# Reshaping a nanobody against a TipAS domain

The surface that this nanobody covered was a stretch of helices and connecting loops on a TipAS antibiotic-recognition domain-containing protein from Mycobacteriaceae. It offered a tryptophan among leucines, a helix face lined with small alanines, and a loop with a proline and a serine between acidic residues.

The target sequence was: MLRLLRDGVAADDPETFAVLDDDLALQRKLWSPDKASYIALAEALQEPSDLRSHYDAQDPRLAGYLREAMLAYANTRMQ

The starting nanobody was: EVQLVESGGGLVQAGGSLRLSCVASGITFSNHALAWYRQPPGNERDWVATIVGPFTIYADSVKGRFTVSRDNAKNTLYLQMNSLEPEDTATYYCWDYNKEIWGQGTLVTVSS

The two are predicted to dock like this:
Amino acid sequence: MLRLLRDGVAADDPETFAVLDDDLALQRKLWSPDKASYIALAEALQEPSDLRSHYDAQDPRLAGYLREAMLAYANTRMQ
Amino acid sequence: EVQLVESGGGLVQAGGSLRLSCVASGITFSNHALAWYRQPPGNERDWVATIVGPFTIYADSVKGRFTVSRDNAKNTLYLQMNSLEPEDTATYYCWDYNKEIWGQGTLVTVSS
Repeated sequence: MLRLLRDGVAADDPETFAVLDDDLALQRKLWSPDKASYIALAEALQEPSDLRSHYDAQDPRLAGYLREAMLAYANTRMQ
Repeated sequence: EVQLVESGGGLVQAGGSLRLSCVASGITFSNHALAWYRQPPGNERDWVATIVGPFTIYADSVKGRFTVSRDNAKNTLYLQMNSLEPEDTATYYCWDYNKEIWGQGTLVTVSS
């Protein structure tokens, strides 16, 4: 995801969706997110946690870019 | 119809513990993403903790002291609050991300 951000790839690009497809395949081993739950996860990742700080340390735009990619993915690929 | 009802708040001394509950009626939590927020007197509502799928995440100010959990059989979200500090004084709210609804809140007062 960080490389795509730095290369100027749009958050709703097929390349970001391919990364999210791979991540969701791993998550589905643990739980079955629907559209609303995936959007909820995207919003929760914005909250000021240690995880958010980890994203911010790599690039201050990364957490926001991830949120936009996940929202676009949910709105186009999920029920 | 659809309601989230928080309970378990009250007056507790610093260093004490409380367990908050949020019970849903008119809906089933199931796989919903759920959170606790709190609003200190005279301040904005702040995020406390989220439980979504297998994941729990916490605000830095409560990490290691608070534990969020759920019991789907009882349709209930919990917040275990340990080592309470006066700064934890707030009205605590339950939030359901899937339905976009708030509970009415439960007041926690931590005295020094």

Every structure and outcome here was computed, so each verdict reflects a predicted interface and none a measured affinity.

At the start, the nanobody's CDR2 laid Val52 and Pro54 on the hydrophobic patch formed by target Leu30, Trp31 and Leu41. CDR1 and CDR3 met the target helix around Ser37 and Ala40. The framework covered the acidic loop: its Tyr37 hydrogen-bonded to target Glu47, its Trp47 lay along target Glu47 to Ser49, and its Lys63 formed a salt bridge with target Asp50.

In each round, a script made substitutions in the best design so far, which we will call the reference.

## Round 1: H32M

We begin in CDR1, where H32M replaced a histidine that only grazed target Ser37. The modelled interface was essentially unchanged, and the starting design remained the reference. The methionine found no lasting partner, which suggests that neither side chain contributed much.

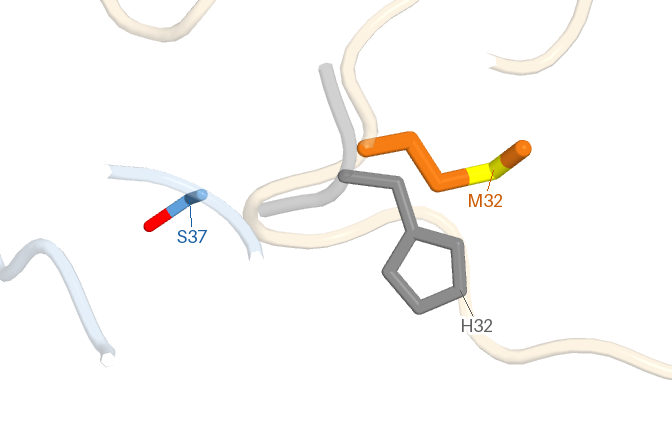
H32M is shown near target Ser37, with the old side chain in gray, the new one in orange and the target in blue. Throughout, dashed lines are the polar contacts of just the one model drawn; a bond that most other predictions lack is treated as absent in the text.

## Round 2: P54N

P54N put asparagine in place of the CDR2 proline that rested on target Leu30 and Trp31. This was expected to hurt badly, and it was dropped. The nanobody could no longer be placed reliably. Proline offers a nonpolar ring and restrains the backbone, and a flexible, polar residue probably gave up both advantages.

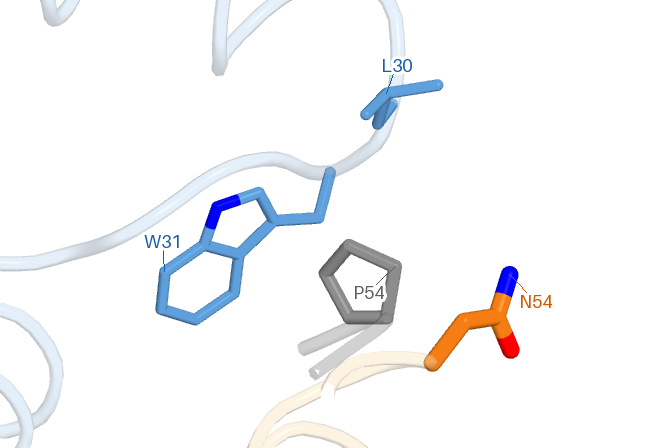
P54N is laid onto the earlier pose, beside target Leu30 and Trp31.

## Round 3: V52I, P54Y and Y58T

These substitutions all fell in CDR2. Val52 had sat against target Trp31 and Leu41, Pro54 against Leu30 and Trp31, and Tyr58 had brushed Ser49. The variant was expected to be a weaker binder, so the reference stood.

The nanobody took a different pose, in which Ile52 reached target Trp31 alone, Tyr54 had no stable contact and Thr58 skimmed target Ala40. Extra bulk may have spoiled the fit to the hydrophobic patch, though no substitution was tested separately.

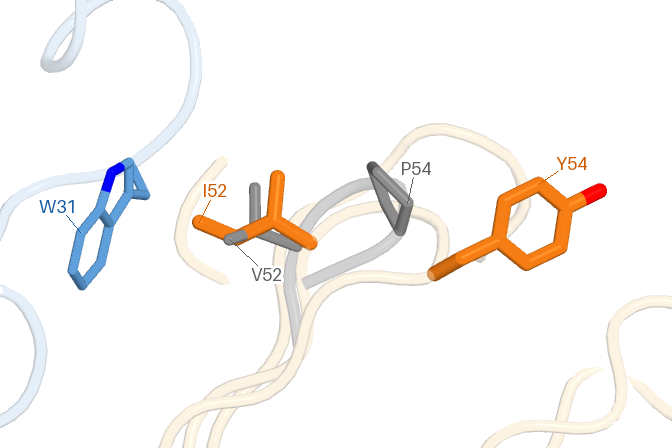
V52I and P54Y appear near target Trp31, with the old binder laid onto the new pose.

## Round 4: Y97N

In CDR3, Y97N removed an aromatic ring that lay on target Ala40. The modelled interface deteriorated, and the tyrosine stayed.

Asn97 still met that alanine, and binder Phe55 gained contacts with target Gln27 and Leu41, but binder Tyr37 lost its hydrogen bond to target Glu47. The large ring may therefore have supported a contact beyond its own.

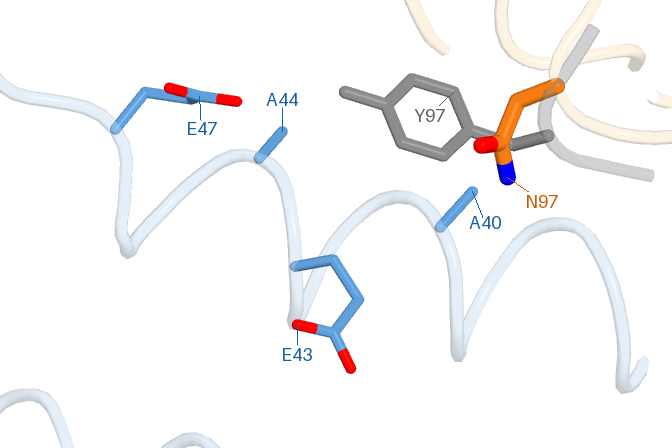
Y97N is shown with target Ala40, Glu43, Ala44 and Glu47.

## Round 5: T28D, N31T and I57L

In CDR1, Thr28 had no regular partner, while Asn31 hydrogen-bonded to the backbone of target Ser32 and, through its own backbone, to target Ser37. In CDR2, Ile57 lightly touched target Ala44. Together the substitutions were expected to help, and this became the reference.

Asp28 stayed off the target, and Thr31 kept only the backbone bond to Ser37. Leu57 brushed a wider area, covering target Ala44, Leu45, Ser49 and Leu51. Leucine branches farther from the backbone than isoleucine and may have suited this largely nonpolar spot, but the credit belongs to the set.

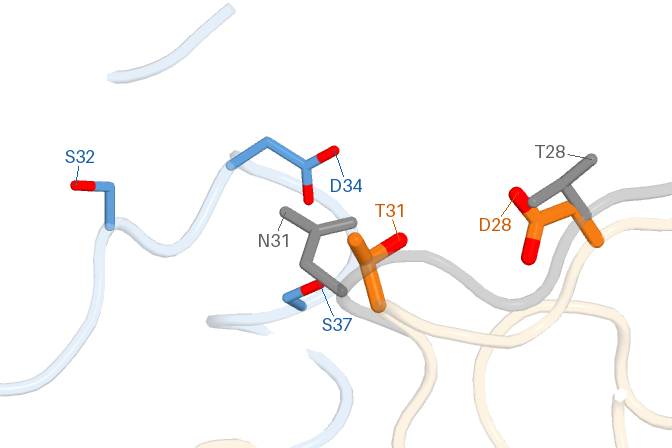
N31T and T28D are shown with target Ser32, Asp34 and Ser37.

## Round 6: A33D, P54S and Y58F

Ala33 in CDR1 had rested on target Ala40. In CDR2, Pro54 covered target Leu30 and Trp31, and Tyr58 skirted the target loop from Pro48 to Asp50. The modelled interface deteriorated sharply, and nothing was kept.

No dependable pose emerged. A polar replacement for Pro54 had already hurt on its own, and a carboxylate pressed against the target's alanine may have added to the cost.

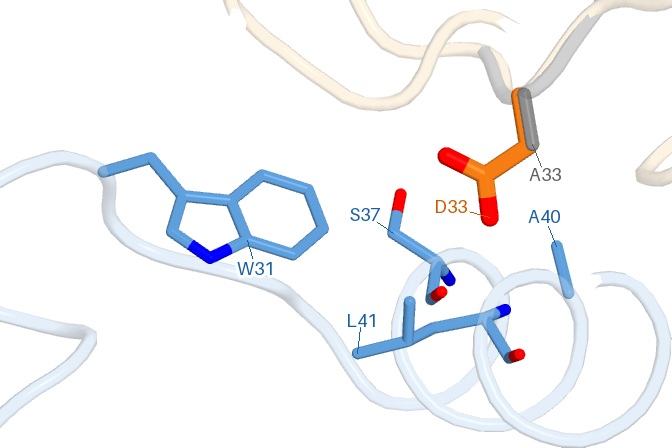
A33D is overlaid on the earlier pose, among target Trp31, Ser37, Ala40 and Leu41.

## Round 7: P54Y, F55N and N98S

The CDR2 neighbours Pro54 and Phe55 shared target Trp31, the proline also touching Leu30 and the phenylalanine Gln27. Asn98 in CDR3 grazed target Ala36, Ser37 and Ala40. The result was expected to be a much weaker binder and was set aside.

Its position on the target was uncertain. Changing two nonpolar partners of the same tryptophan plausibly undid the packing there.

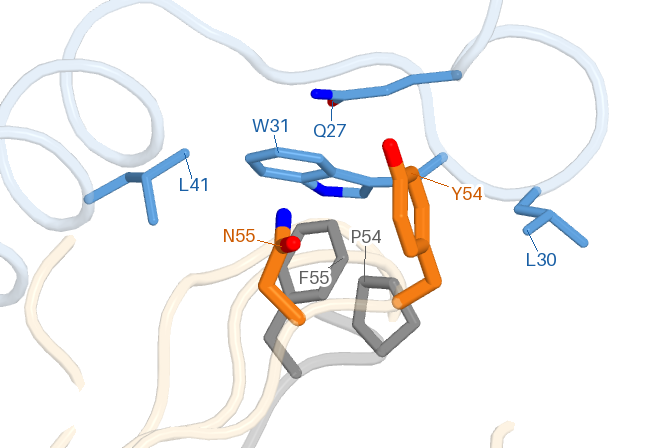
P54Y and F55N are shown with target Gln27, Leu30, Trp31 and Leu41.

## Round 8: F29I

F29I exchanged one hydrophobic residue for another at a CDR1 position with no persistent target contact. It was expected to make little difference, and the reference was retained. Isoleucine stayed clear of the target too, which probably explains the indifference.

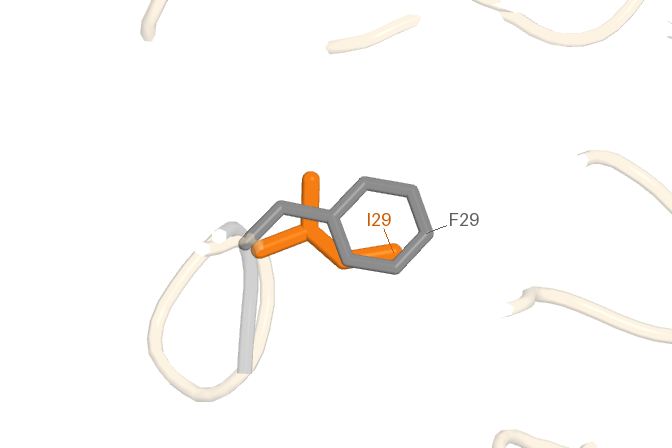
F29I is shown with no target residue close enough to be drawn.

## Round 9: F55Y, Y58N and N98D

Binder Phe55 had leaned on target Gln27 and Trp31, while Tyr58 and Asn98 made glancing contacts with the acidic loop and the helix around target Ser37, respectively. The combination was expected to hurt severely and was discarded.

There was no trustworthy pose to inspect. The added hydroxyl at position 55 may have been hard to bury, or a new negative charge unwelcome on an acidic target, but we cannot separate these from the loss of the Tyr58 ring.

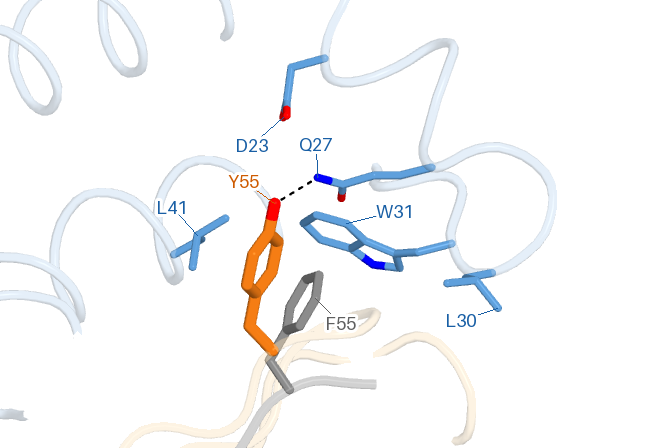
F55Y is shown with target Asp23, Gln27, Leu30, Trp31 and Leu41.

## Round 10: F29I, A59F and E100D

Neither Phe29 in CDR1 nor Glu100 in CDR3 had a steady partner, and Ala59 in CDR2 only just reached target Pro48. The modelled interface improved, and all three substitutions entered the reference.

Phe59 now packed against that proline, while Ile29 and Asp100 remained out of contact. Aromatic faces pair well with proline rings, and F29I alone had been neutral, so A59F was the likeliest contributor, although it was not isolated.

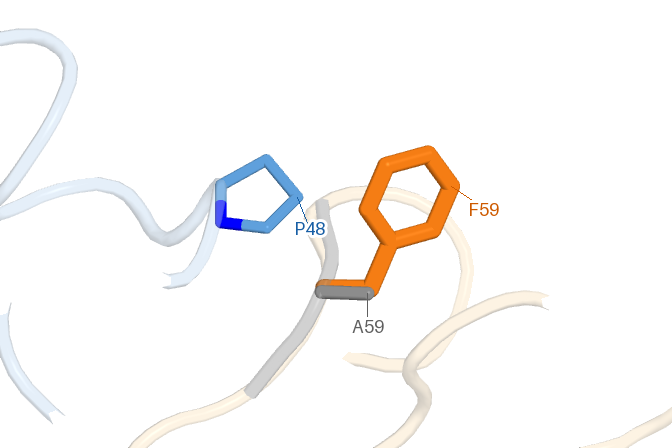
A59F is shown beside target Pro48.

## Round 11: P54K, Y58M and Y97H

In this reference, binder Tyr97 lay across target Ala40, Glu43 and Ala44 and hydrogen-bonded to Glu47. Pro54 still covered target Leu30 and Trp31, and Tyr58 bordered the acidic loop. A far weaker binder was expected from these changes, and the reference held.

The prediction settled on no clear arrangement. Lysine would have brought charge to the hydrophobic patch, and histidine probably could not span the helix as tyrosine had.

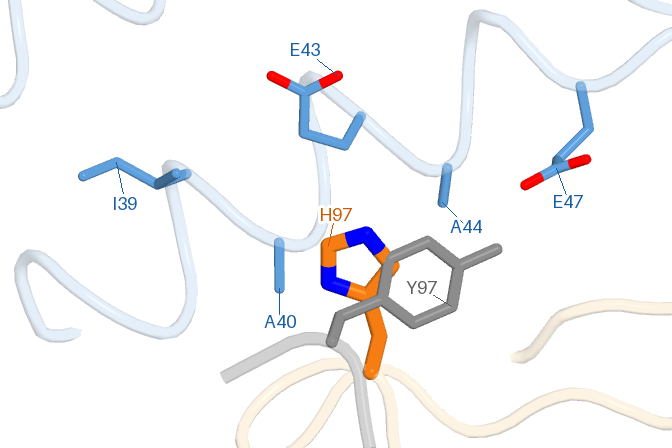
Y97H is shown with target Ile39, Ala40, Glu43, Ala44 and Glu47.

## Round 12: A33P

A33P changed only the CDR1 alanine that sat on target Ala40. It was expected to yield a stronger binder and was carried forward.

Pro33 packed against both Ser37 and Ala40 of the target, and binder Thr50 gained packing on target Ala44. In exchange, binder Thr31 lost its backbone bond to target Ser37, and Tyr97 its packing on target Glu43. The compact ring probably filled the space against the helix better, and it may also have stiffened the loop.

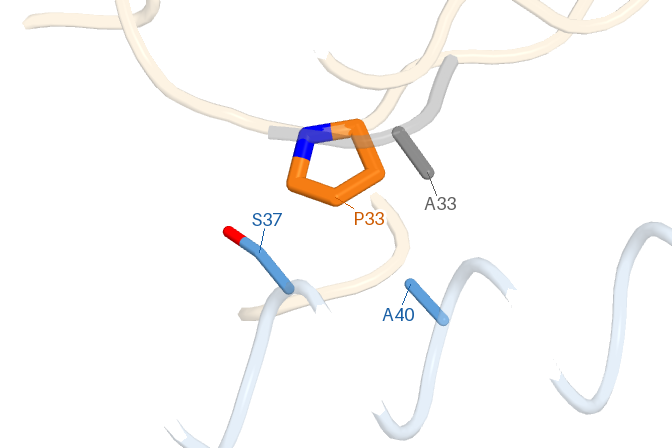
A33P is shown with target Ser37 and Ala40.

## Round 13: L57I, Y58R and Y97H

By now binder Leu57 was seated on target Ala44 and Leu51, with Tyr58 at the edge of the acidic loop and Tyr97 on target Ala40. The modelled interface deteriorated greatly, leaving the reference as it was.

Ile57 kept target Ala44 but lost Leu51, and Arg58 only skimmed the loop. His97 held target Ala40 and added a hydrogen bond to Glu43, while binder Val52 gained target Ser37. However, the bond from binder Tyr37 to target Glu47 disappeared, as it had with Y97N. The losses apparently outweighed the gains.

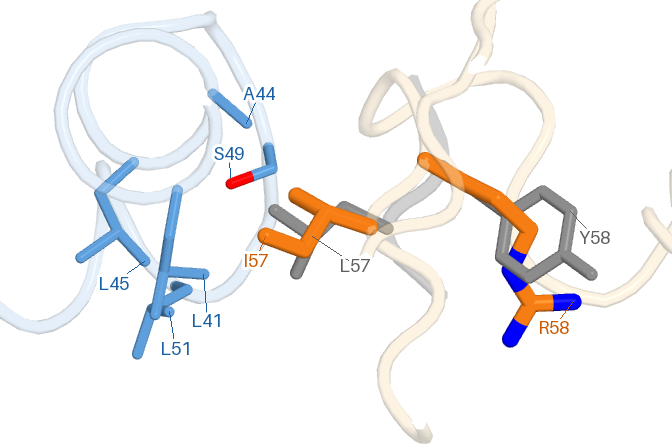
L57I and Y58R are shown with target Leu41, Ala44, Leu45, Ser49 and Leu51.

## Round 14: P33R, F55W and Y58I

Binder Pro33 had fitted against target Ser37 and Ala40, Phe55 against target Gln27, Trp31 and Leu41, and Tyr58 had grazed the acidic loop. These substitutions were expected to do considerable harm, and none was adopted.

No convincing complex formed in the model. Arginine and tryptophan are both larger than the residues they replaced, so crowding at either site is a reasonable guess.

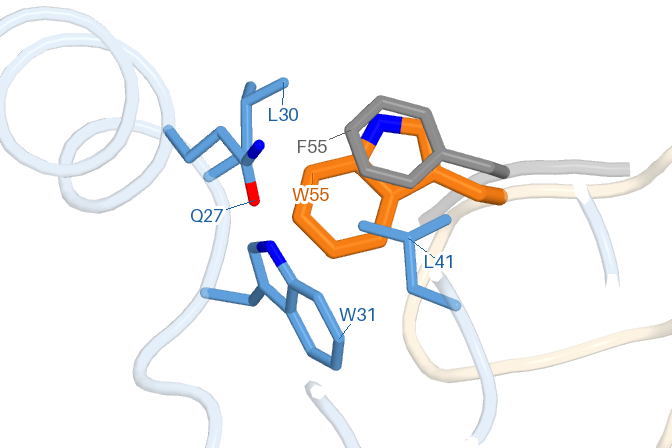
F55W is placed on the earlier pose, with target Gln27, Leu30, Trp31 and Leu41.

## Round 15: V52W, F55L and Y58D

Within CDR2, Val52 and Phe55 both touched target Trp31 and Leu41, Phe55 also reached Gln27, and Tyr58 lay lightly along target Pro48 to Asp50. The variant was expected to bind much more weakly and went no further.

Its placement was unresolved. Tryptophan may have overfilled the valine's space, leucine offered no aromatic face, and aspartate could have been repelled by target Asp50.

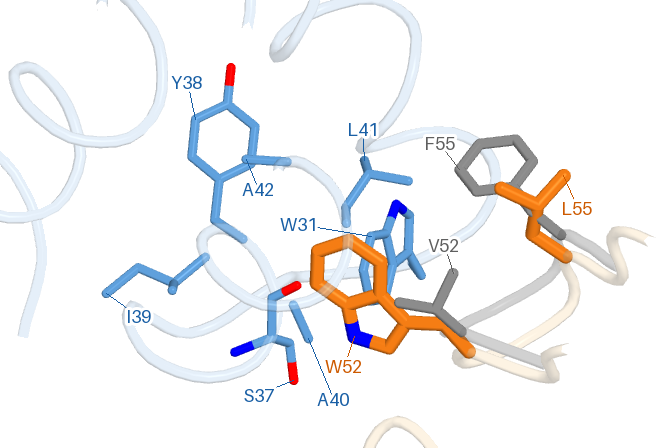
V52W and F55L are laid onto the earlier pose, near target Trp31 and Ser37 through Ala42.

## Round 16: T31S, L57F and F59S

Binder Thr31 had only a faint contact with target Ser37, whereas Leu57 rested on target Ala44 and Leu51, and Phe59 on target Pro48. The modelled interface deteriorated markedly, so the reference was unchanged.

Ser31 had no lasting contact, and Ser59 hardly reached the proline. Phe57 packed on target Leu41, Ala44 and Leu45 but left Leu51. In the framework, Tyr37 lost its bond to target Glu47, and Trp47 its packing on target Ser49. Taken together, this suggests a loosened hold on the acidic loop.

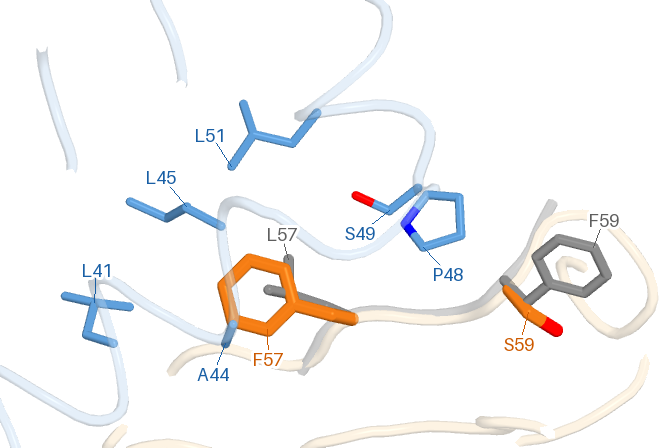
L57F and F59S are shown with target Leu41, Ala44, Leu45, Pro48, Ser49 and Leu51.

## Round 17: G53Y, Y58H and Y97W

Gly53 in CDR2 had brushed target Trp31, Tyr58 had brushed the acidic loop, and Tyr97 had covered target Ala40. The set was expected to hurt a great deal and was not retained.

The nanobody had no well-defined pose. Glycine permits backbone turns that other residues resist, so replacing it may have distorted CDR2, although the bulkier ring at position 97 could also have interfered.

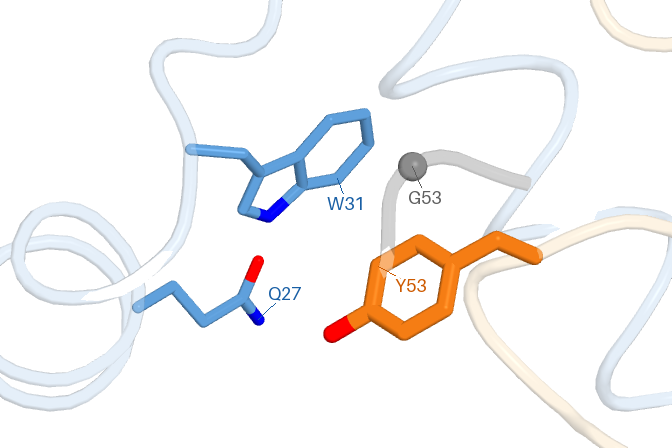
G53Y is superimposed on the earlier pose, beside target Gln27 and Trp31.

## Round 18: P33K

P33K put lysine where the CDR1 proline met target Ser37 and Ala40. This was expected to be a far weaker binder, and the proline stayed.

One substitution was enough to leave the pose in doubt. Alanine and proline had both fitted here, while every variant carrying aspartate, arginine or lysine fared badly. The site probably had little room for a long side chain or a buried charge.

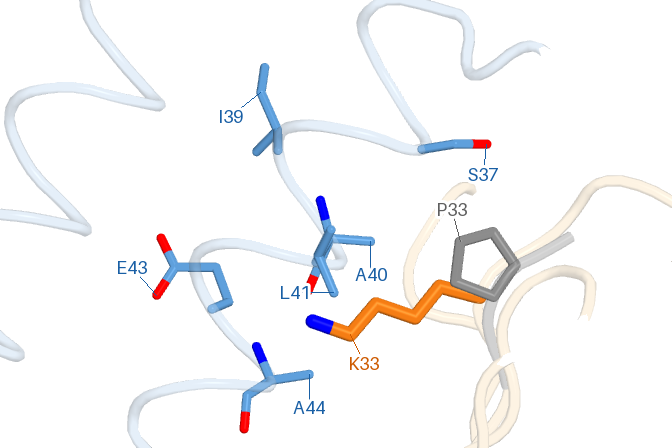
P33K is laid onto the earlier pose, with target Ser37, Ile39, Ala40, Leu41, Glu43 and Ala44.

## Round 19: G53S, L57K and F59A

Along CDR2, Gly53 had just touched target Trp31, Leu57 had packed against target Ala44 and Leu51, and Phe59 against target Pro48. The modelled interface deteriorated steeply, and the reference remained.

No reliable pose was found. Alanine at position 59 had been tolerated in the starting design, so a charge at the nonpolar site of Leu57, or the loss of the glycine, probably contributed.

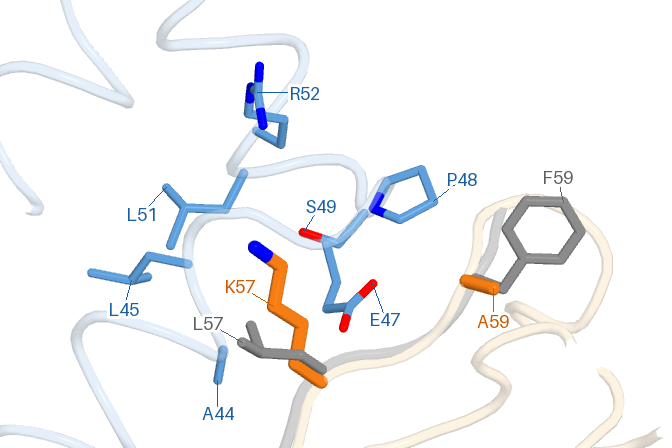
L57K and F59A are overlaid on the earlier pose, near target residues including Ala44, Leu45, Pro48 and Leu51.

## The design with T28D, F29I, N31T, A33P, I57L, A59F and E100D

The best design overall came from round 12 and included the substitutions of rounds 5 and 10. Its interface was predicted with confidence, and it was expected to be a much stronger binder than the starting nanobody.

Its sequence was: EVQLVESGGGLVQAGGSLRLSCVASGIDISTHPLAWYRQPPGNERDWVATIVGPFTLYFDSVKGRFTVSRDNAKNTLYLQMNSLEPEDTATYYCWDYNKDIWGQGTLVTVSS

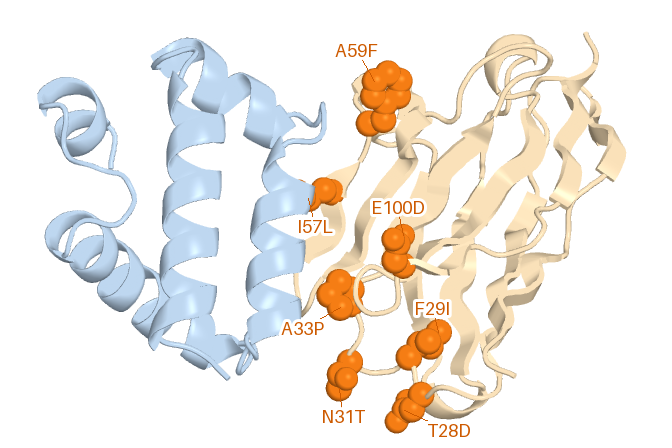
The final complex is shown with the target in pale blue, the binder in pale orange and the side chains that differ from the start as orange spheres.

So what did this target want? On the patch around its Trp31, the predictions favored closely fitted nonpolar side chains from CDR2: a small branched Val52, a rigid Pro54 and an aromatic Phe55, with Gly53 retained in the loop. Against the target helix bearing Ala40 and Ala44, they favored the binder's compact Pro33 and Thr50, the broad ring of Tyr97, and a Leu57 that also reached target Leu51.

At the acidic loop, they favored the binder's aromatic Trp47 and Phe59 around target Pro48, with Tyr37 hydrogen-bonded to target Glu47 and Lys63 paired with target Asp50. Binder Asp60 remained close to that same negative charge, but these framework positions were never varied.

The predictions disfavored charge at binder position 33, replacement of Pro54 or Tyr97, and changes that cost Tyr37 its hydrogen bond. Extra bulk or polarity on the hydrophobic face of CDR2 also looked unfavorable, although apart from P54N that evidence came from combined substitutions.